# Changing an antibody Fv against a DUF2185 protein

The target was the DUF2185 domain-containing protein from *Nocardioides bruguierae*.

Target sequence: MDEEHGAETDPRTDPRTGAGLGVSVSRRVHEGERPGYVVRDEPLGPHDSGWQLLVGDETPAELDDPFAIAVLPLAEVARRWPALAAVLRDGPLGGEWVRDAASGRYVPRPGEA

Starting Fv, numbered sequentially along each chain: VH: EVQLEESGGGLVTPGGSLRLSCAASGYTEDADLDSWVRQTPEKRLEWVAFILNNLGLMSYPDTVKGRFTISRDDAKNTLYLQMSSLQSEDTAMYYCTRKAPGPKDYWGRGTTLTVSS VL: QAVVTQESALTTSPGETVTLTCRSSTGADTPRQYVNWVQEKPDHLFTGLIGANDNRMAGVPVRFSGSLIGGKAALTITGAQTEDEAIYFCALVDRKAQVFGGGTKLTVL

Here is the predicted structure of the unmutated complex.
């Protein structure tokens, strides 16, 4: 059983998961905080989607802690945070997005376009 | 307290293969970040692989991608680097490292790989 | 592609404060990246000093401190000792890569 907090479904046995692709998330995102910072990198393996989600204000110590990195199924990310759907569908490799608090939309990170 | 010891280095001809091992002793954590880093004869440090052990996430620079594979045997508390298609530019001292909670950043003493005809 | 730049060499004296700098061509102030520092002493003895920009590793003397200000990382040795003569590498780190600088040779006369 995965240690996922909110979904209650083991993604390894759910036929609707996106072929086992995983999204790297900080501990705070894994525990339910809304993502504020999104990155698309090259996948690190056959089951890695290449997506990374952070709240956006994690301390460097939180990022450097191996125990503070977790994985969520891509399908669960899409269900849990529908506002990410457009980014997950259309976002280019190497892209970075930030959640705009006023609109709730994810926009390209300033200076990185 | 963790101690890391690399082994398996040696002399290999170009195109050859070799597996490096890194034995860890002492206490270990499930979520360790393990890496292989090499120091070239020009004294440059280059990471060549890492693995986040509990997530199976692995990364390699383009210079070794497809030729090097990092792996870990948790039962033996041993990290491996399988290397193939070795070239002269792979000549270096190879170190294993482990970053663990605490905060701890352990380095081994290294093992030498020489690729030469 | 990030390029990480360090001073090639610095000289200090026992008791002095010296600062080594580490600069990335892409900056180190994104939410997903941080800087680590490693010391190399003779006979290939590597010691991790600072992780996560400013987090001193266990057992590292308090005279070593790290900082990241304005996208520039620094390692400061307050009250340098003769045994601090070494080569110091910084690395820019994120989920997918570690990029080392060329190293700074610190001489303590």
């Amino acid at each position: 059983m995965d240690e996922e907090h909110g979904a209650e479904t083991d993604p390894r046995t759910d036929p609707r998961t996106g072929a086992g692709l995983g999204v790297s998330v900080s501990r705070r995102v894994h525990e339910g905080e809304r993502p504020g910072y999104v990155v698309r990198d090259e996948p690190l393996g056959p089951h890695d989607s290449g997506w990374q989600l952070l709240v956006g204000d994690e301390t460097p110590a939180e990022l450097d802690d191996p125990f503070a990195i977790a994985v969520l199924p891509l399908a669960e990310v899409a269900r849990r945070w529908p506002a990410l759907a457009a980014v997950l569908r259309d976002g280019p490799l190497g892209g970075e997005w930030v959640r705009d608090a006023a609109s709730g939309r994810y926009v390209p990170r300033p200076g990185e376009a | 307290e963790v101690q890391l010891e690399e082994s398996g280095g040696g002399l290999v001809t170009p195109g050859g293969s070799l597996r490096l091992s890194c034995a860890a002793s002492g206490y270990t954590e499930d979520a360790d970040l393990d890496s292989w880093v090499r120091q070239t004869p020009e004294k440059r440090l280059e990471w060549v692989a890492f693995i986040l052990n509990n997530l199976g996430l692995m990364s390699y620079p383009d210079t070794v991608k497809g030729r090097f594979t990092i792996s870990r045997d948790d039962a033996k508390n041993t990290l491996y680097l399988q290397m193939s298609s070795l070239q002269s530019e792979d000549t270096a001292m190879y170190y294993c490292t482990r970053k663990a909670p605490g905060p701890k950043d352990y380095w081994g003493r290294g093992t030498t790989l020489t690729v030469s005809s | 592609q990030a390029v990480v730049t360090q001073e090639s060499a610095l000289t200090t004296s026992p008791g002095e404060t010296v600062t080594l700098t580490c600069r990335s061509s892409t900056g180190a102030d994104t939410p997903r990246q941080y800087v680590n520092w490693v010391q190399e002493k003779p006979d290939h003895l590597f010691t991790g000093l600072i992780g996560a920009n400013d987090n001193r590793m266990a057992g590292v003397p308090v005279r070593f401190s790290g900082s990241l200000i304005g996208g520039k990382a620094a390692l400061t040795i307050t009250g340098a000792q003769t045994e601090d003569e070494a080569i110091y590498f910084c690395a820019l780190v994120d989920r997918k890569a570690q990029v080392f600088g060329g190293g700074t040779k610190l001489t303590v006369l």

However plausible they look, all structures and binding effects here were computed, not measured.

## Candidate 1

Heavy-chain p.Gly102Ser, in CDR-H3, scored level with the starting design, which remained the template for further changes. Neither glycine nor serine made steady contact with the target.

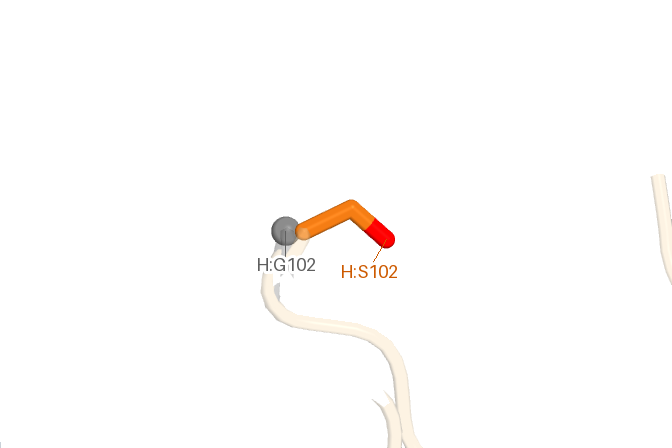
Heavy-chain p.Gly102Ser, old side chain gray and new orange, with no target residue (blue in other close-ups) near enough to draw. Here and below, any dashes link polar atoms that lie close in one sampled model; the text counts only contacts that most of the models share.

## Candidate 2

Light-chain p.Arg32Phe, in CDR-L1, left the score about the same and was not kept. Arginine had hydrogen-bonded to target Tyr37 and formed salt bridges with Asp41 and Glu96. Phenylalanine instead lay against target Tyr37, Leu54, Gly56 and Leu63, so nonpolar packing may have offset the lost polar bonds.

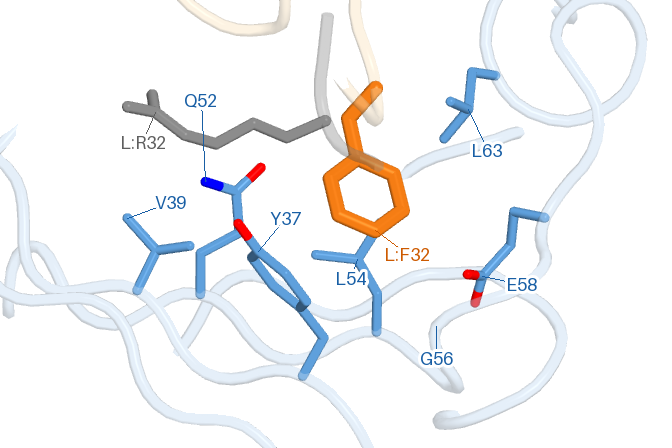
Light-chain p.Arg32Phe with target Tyr37, Leu54, Gly56 and Leu63.

## Candidate 3

Heavy-chain p.Ala31Arg, in CDR-H1, was superior by the score and became the template. Both residues touched target Phe67, but arginine's long side chain offered the ring more potential surface, and its charge perhaps suited this acidic target. Elsewhere, heavy-chain Leu33 reached target Pro66, and light-chain Arg95 gained a salt bridge to target Asp41.

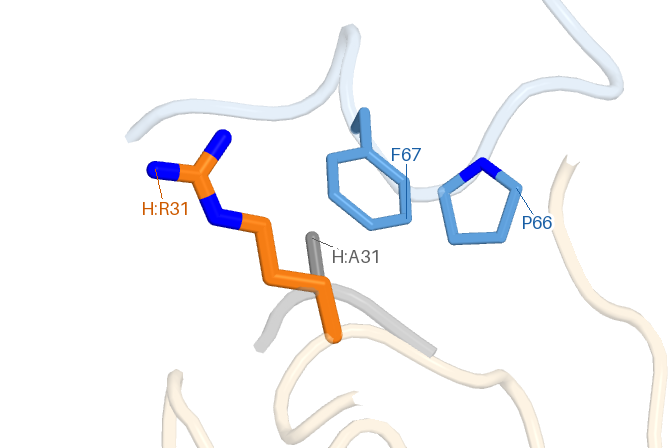
Heavy-chain p.Ala31Arg with target Pro66 and Phe67.

## Candidate 4

With light-chain p.Lys96Tyr, in CDR-L3, the design was far superior by the score, and the change was kept. Lysine had paired with target Asp41; tyrosine rested against target Asp64 and Ile69 and hydrogen-bonded to the Leu63 backbone. A ring tipped with a hydroxyl plausibly suited this mixed surface. Light-chain Arg32 also traded its bonds to target Tyr37 and Glu96 for a hydrogen bond to Gln52 and contact with Leu63.

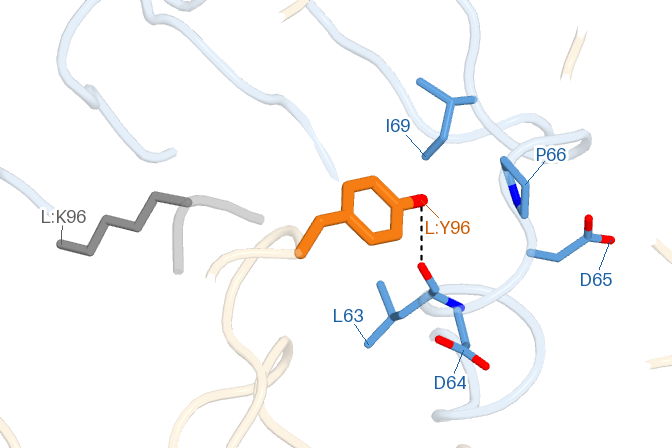
Light-chain p.Lys96Tyr, the old binder overlaid on the new pose, with target Leu63, Asp64 and Ile69.

## Candidate 5

Heavy-chain p.Asn54Gln, in CDR-H2, made no real difference to the score, so the template stood. Neither the shorter nor the longer amide engaged the target consistently.

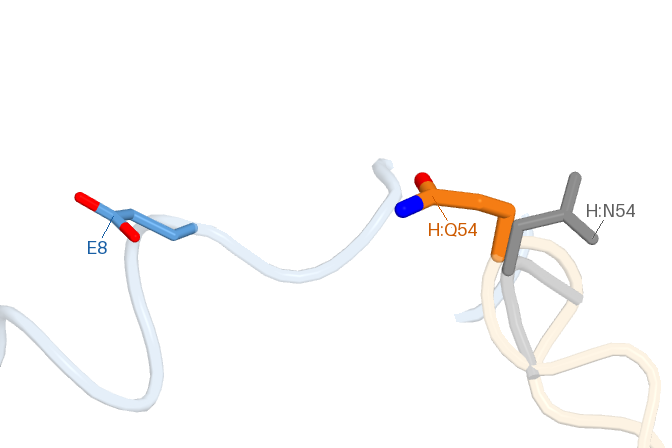
Heavy-chain p.Asn54Gln with target Glu8.

## Candidate 6

Light-chain p.Arg32Leu was inferior by the score and was dropped. Leucine still touched target Tyr37 and Val39, but could not reproduce the salt bridge to Asp41 or the hydrogen bond to Gln52. Phenylalanine had been tolerated on an earlier template, perhaps because its larger surface compensated better.

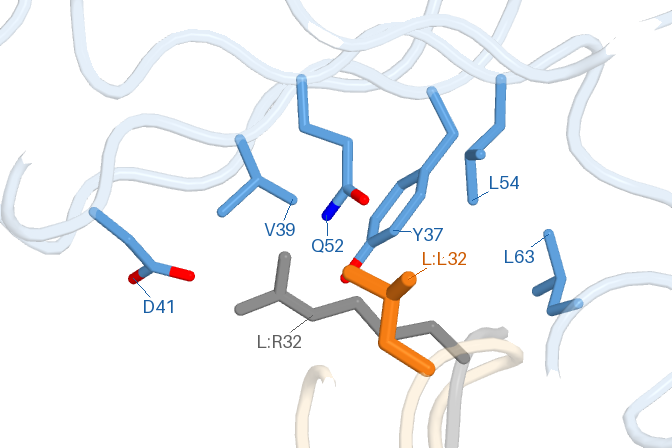
Light-chain p.Arg32Leu with target Tyr37, Val39, Asp41 and Gln52.

## Candidate 7

Heavy-chain p.Pro101Ile, in CDR-H3, roughly tied with the template and was not adopted. Both nonpolar side chains leaned on target Phe67, and isoleucine found no additional partner.

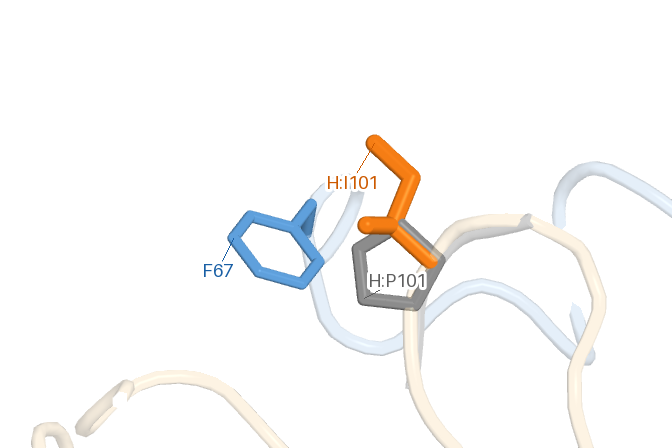
Heavy-chain p.Pro101Ile with target Phe67.

## Candidate 8

Light-chain p.Arg95Leu, in CDR-L3, proved inferior by the score and was discarded. Arginine had hydrogen-bonded to target Ser24, paired with Asp41 and lain against Leu44 and Gln52. Leucine retained only the Gln52 contact, suggesting that both reach and a charged tip mattered.

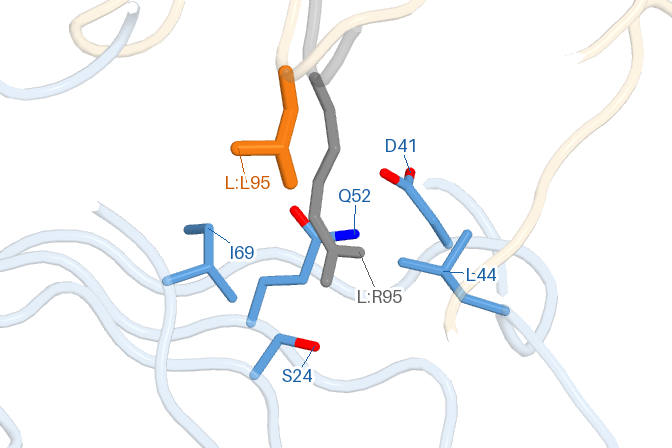
Light-chain p.Arg95Leu with target Ser24, Asp41, Leu44 and Gln52.

## Candidate 9

Heavy-chain p.Leu33Val and p.Asn53Gln with light-chain p.Arg95Asn were together inferior by the score, leaving the template in place. Heavy-chain Val33 still met target Pro66, and position 53 remained without a steady partner. Light-chain Asn95 hydrogen-bonded to target Gln52 but lacked arginine's contacts with Ser24, Asp41 and Leu44. That loss was the likeliest cause, though no change was isolated.

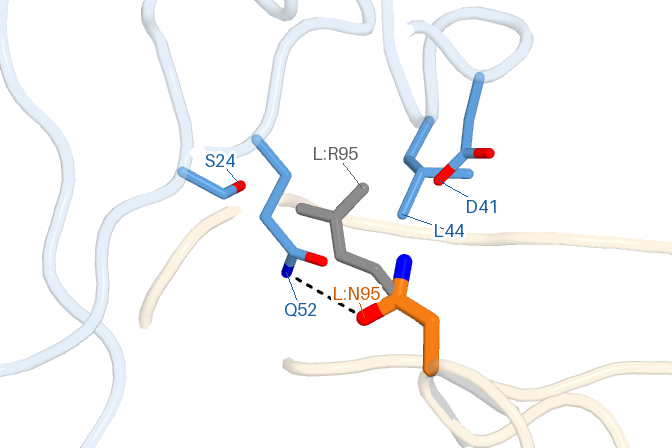
Light-chain p.Arg95Asn with target Ser24, Asp41, Leu44 and Gln52.

## Candidate 10

After heavy-chain p.Asn53Tyr, in CDR-H2, the score was essentially unchanged, and the template stayed. Even the larger tyrosine found no lasting target contact.

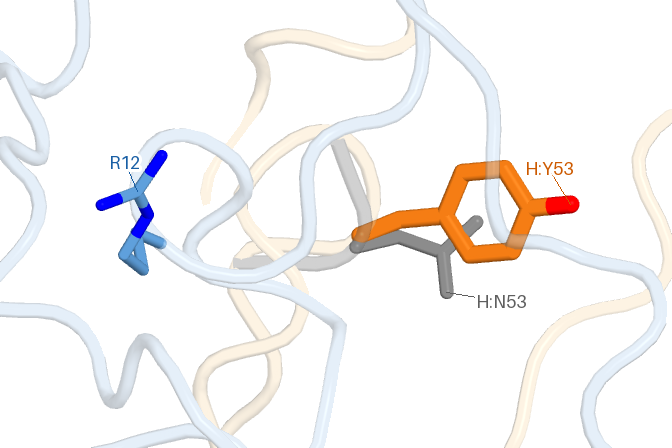
Heavy-chain p.Asn53Tyr with target Arg12.

## Candidate 11

Heavy-chain p.Ser59Ile, in CDR-H2, came out far inferior by the score and was dropped. Serine had only grazed target Leu44, whereas isoleucine pressed against it. Meanwhile, heavy-chain Glu29, Leu55 and Leu57 lost contact with target Phe67, Val71 and Asp48, respectively. The branched side chain may have nudged the heavy chain out of position.

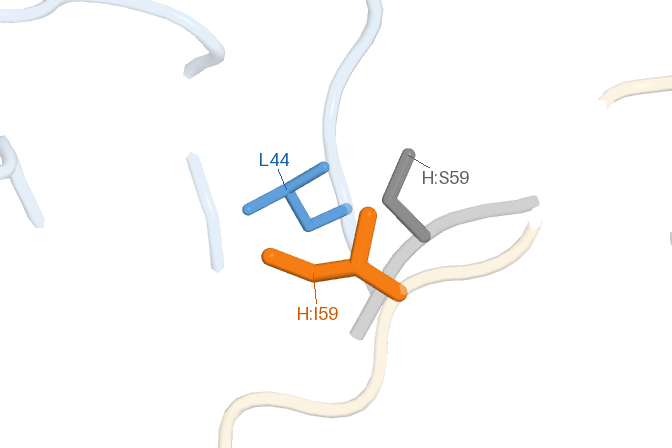
Heavy-chain p.Ser59Ile with target Leu44.

## Candidate 12

Combining heavy-chain p.Arg31Lys with light-chain p.Arg32Gly and p.Gly51Arg gave a candidate far inferior by the score, and none was kept. Heavy-chain Lys31 still touched target Phe67. In the light-chain framework, Arg51 turned a marginal contact with target Asp64 into a salt bridge. Light-chain Gly32, however, gave up arginine's interactions with target Val39, Asp41 and Gln52. That gap probably hurt, but the three effects could not be separated.

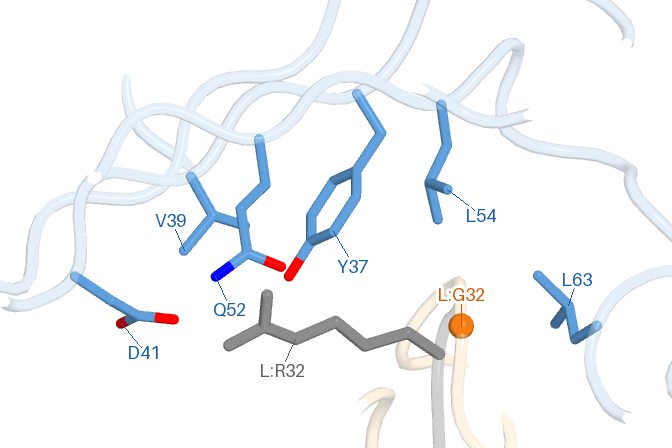
Light-chain p.Arg32Gly with target Val39, Asp41, Gln52 and Leu63.

## Candidate 13

Heavy-chain p.Arg31Leu was, by the score, inferior to the template, which kept its arginine. Leucine also rested on target Phe67, so the contacts did not explain the result. Since alanine had trailed arginine too, charge or length may have mattered.

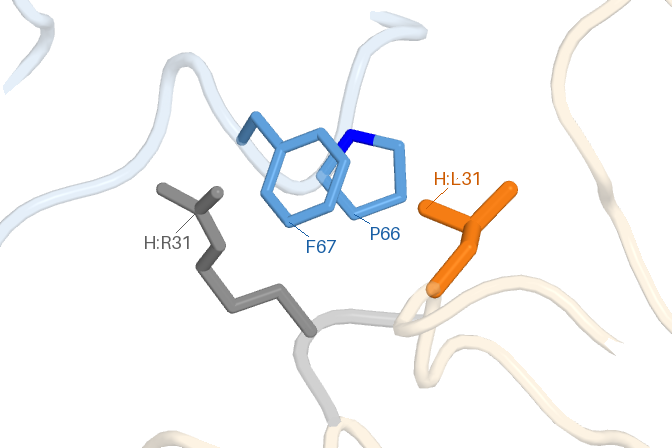
Heavy-chain p.Arg31Leu with target Pro66 and Phe67.

## Candidate 14

Light-chain p.Ala52Ile, in CDR-L2, was far inferior by the score and was set aside. Alanine had sat against Pro60 and Ala61 in a target helix. With isoleucine, the complex could not be modelled reliably, so crowding against that helix was only a possible explanation.

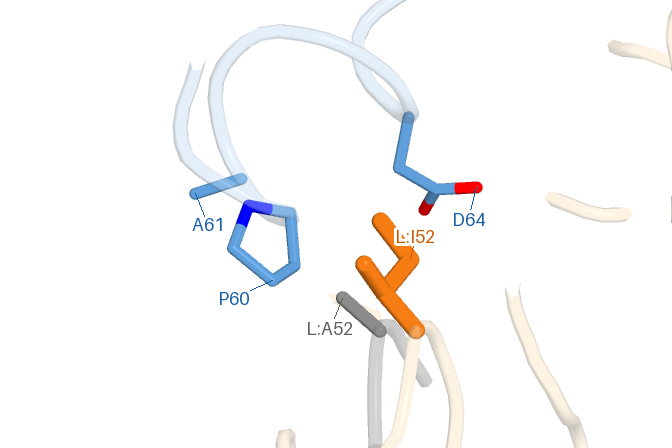
Light-chain p.Ala52Ile with target Pro60, Ala61 and Asp64.

## Candidate 15

Heavy-chain p.Leu33Val and p.Met58Phe plus light-chain p.Pro31Ile were superior by the score, and all three entered the template. Heavy-chain Val33 preserved the contact with target Pro66. In CDR-H2, Phe58 kept methionine's backbone hydrogen bond to target Leu44 and added contacts with Gly45 and Pro46, residues that often accommodate aromatic rings. Light-chain Ile31 stayed on target Tyr37 and exchanged Gly56 for Arg109, which also gained a salt bridge from light-chain Asp29. Broader packing plausibly helped, but no single change could be credited.

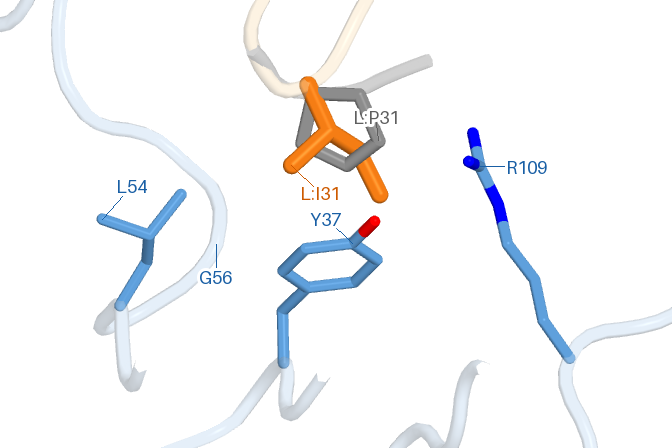
Light-chain p.Pro31Ile with target Tyr37, Gly56 and Arg109.

## Candidate 16

Heavy-chain p.Arg31Ala and p.Phe58Met, together with light-chain p.Asp29Gly, made the design inferior by the score and were not retained. Heavy-chain position 31 lost the hydrogen bond it now made to the target Ile69 backbone, and position 58 lost its packing with target Gly45 and Pro46. Light-chain Gly29 could not pair with target Arg109. Any of these losses might have contributed.

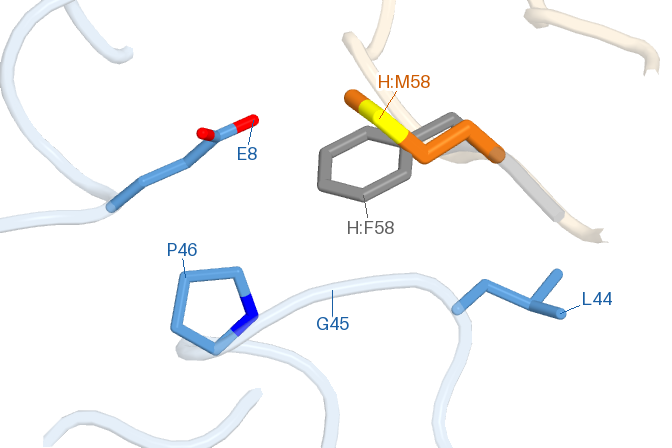
Heavy-chain p.Phe58Met with target Leu44, Gly45 and Pro46.

## Candidate 17

Heavy-chain p.Leu57Phe with light-chain p.Arg32Lys and p.Tyr34His was inferior by the score, so the template stood. Heavy-chain Phe57 touched target Leu44 and Asp48 as leucine had, but nearby heavy-chain Leu55 lost target Ile69 and Val71. Light-chain Lys32 kept the salt bridge to target Asp41 but missed Gln52 and Leu63. Light-chain His34 still hydrogen-bonded to target Asp64 but no longer reached Pro60 or Leu63. Together, the changes apparently sacrificed useful surrounding contacts.

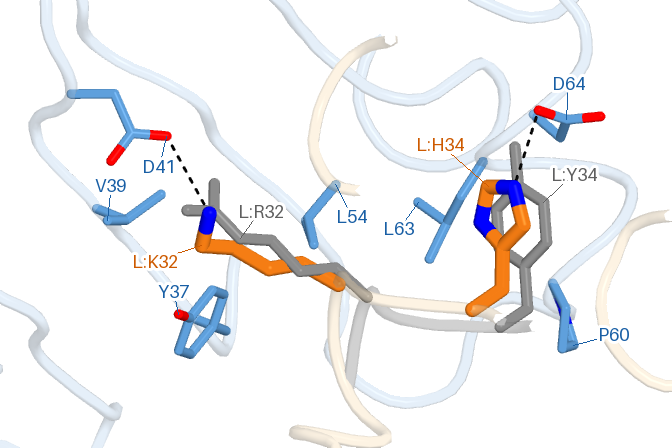
Light-chain p.Arg32Lys and p.Tyr34His with target Asp41, Pro60, Leu63 and Asp64.

## The final design

Candidate 15 was the best overall, far superior to the start by the score and with a confidently predicted interface. It carried heavy-chain p.Ala31Arg, p.Leu33Val and p.Met58Phe, and light-chain p.Pro31Ile and p.Lys96Tyr.

Final sequence: VH: EVQLEESGGGLVTPGGSLRLSCAASGYTEDRDVDSWVRQTPEKRLEWVAFILNNLGLFSYPDTVKGRFTISRDDAKNTLYLQMSSLQSEDTAMYYCTRKAPGPKDYWGRGTTLTVSS VL: QAVVTQESALTTSPGETVTLTCRSSTGADTIRQYVNWVQEKPDHLFTGLIGANDNRMAGVPVRFSGSLIGGKAALTITGAQTEDEAIYFCALVDRYAQVFGGGTKLTVL

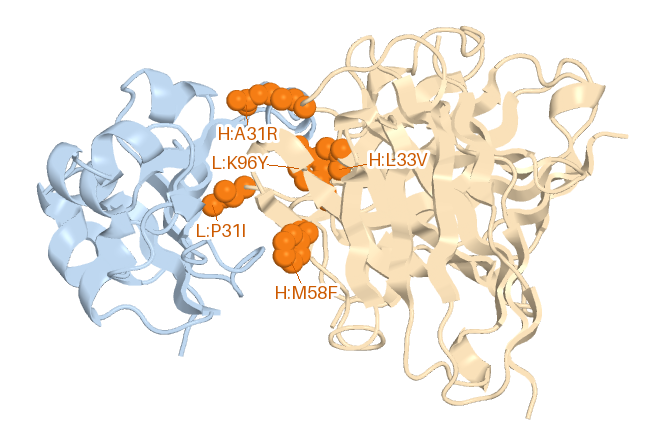
The final complex, target pale blue and binder pale orange, with side chains that differ from the start as orange spheres.

## What this target wanted from a binder

In the light chain, the predictions favored long, charged side chains around target Asp41 and Gln52: arginine at 95 and at 32, although phenylalanine at 32 was tolerated early on. Positive charge was not preferred everywhere, since the largest gain came from replacing lysine with tyrosine at light-chain 96, beside target Ile69. Light-chain Tyr34 and heavy-chain Lys99 supplied polar partners for target Asp64, though neither was tested alone.

In the heavy chain, the predictions favored arginine at 31 against target Phe67, with nonpolar residues at 33, 55 and 101 covering target Pro66, Ile69 and Phe67. Heavy-chain Val33 and Phe58 and light-chain Ile31 were supported only as a group.

The predictions argued against shorter, neutral residues at light-chain 95, leucine at light-chain 32 or heavy-chain 31, and especially isoleucine in place of the small light-chain Ala52 or heavy-chain Ser59. Single changes at heavy-chain 53, 54 and 102, which lacked steady target contacts, brought no predicted benefit.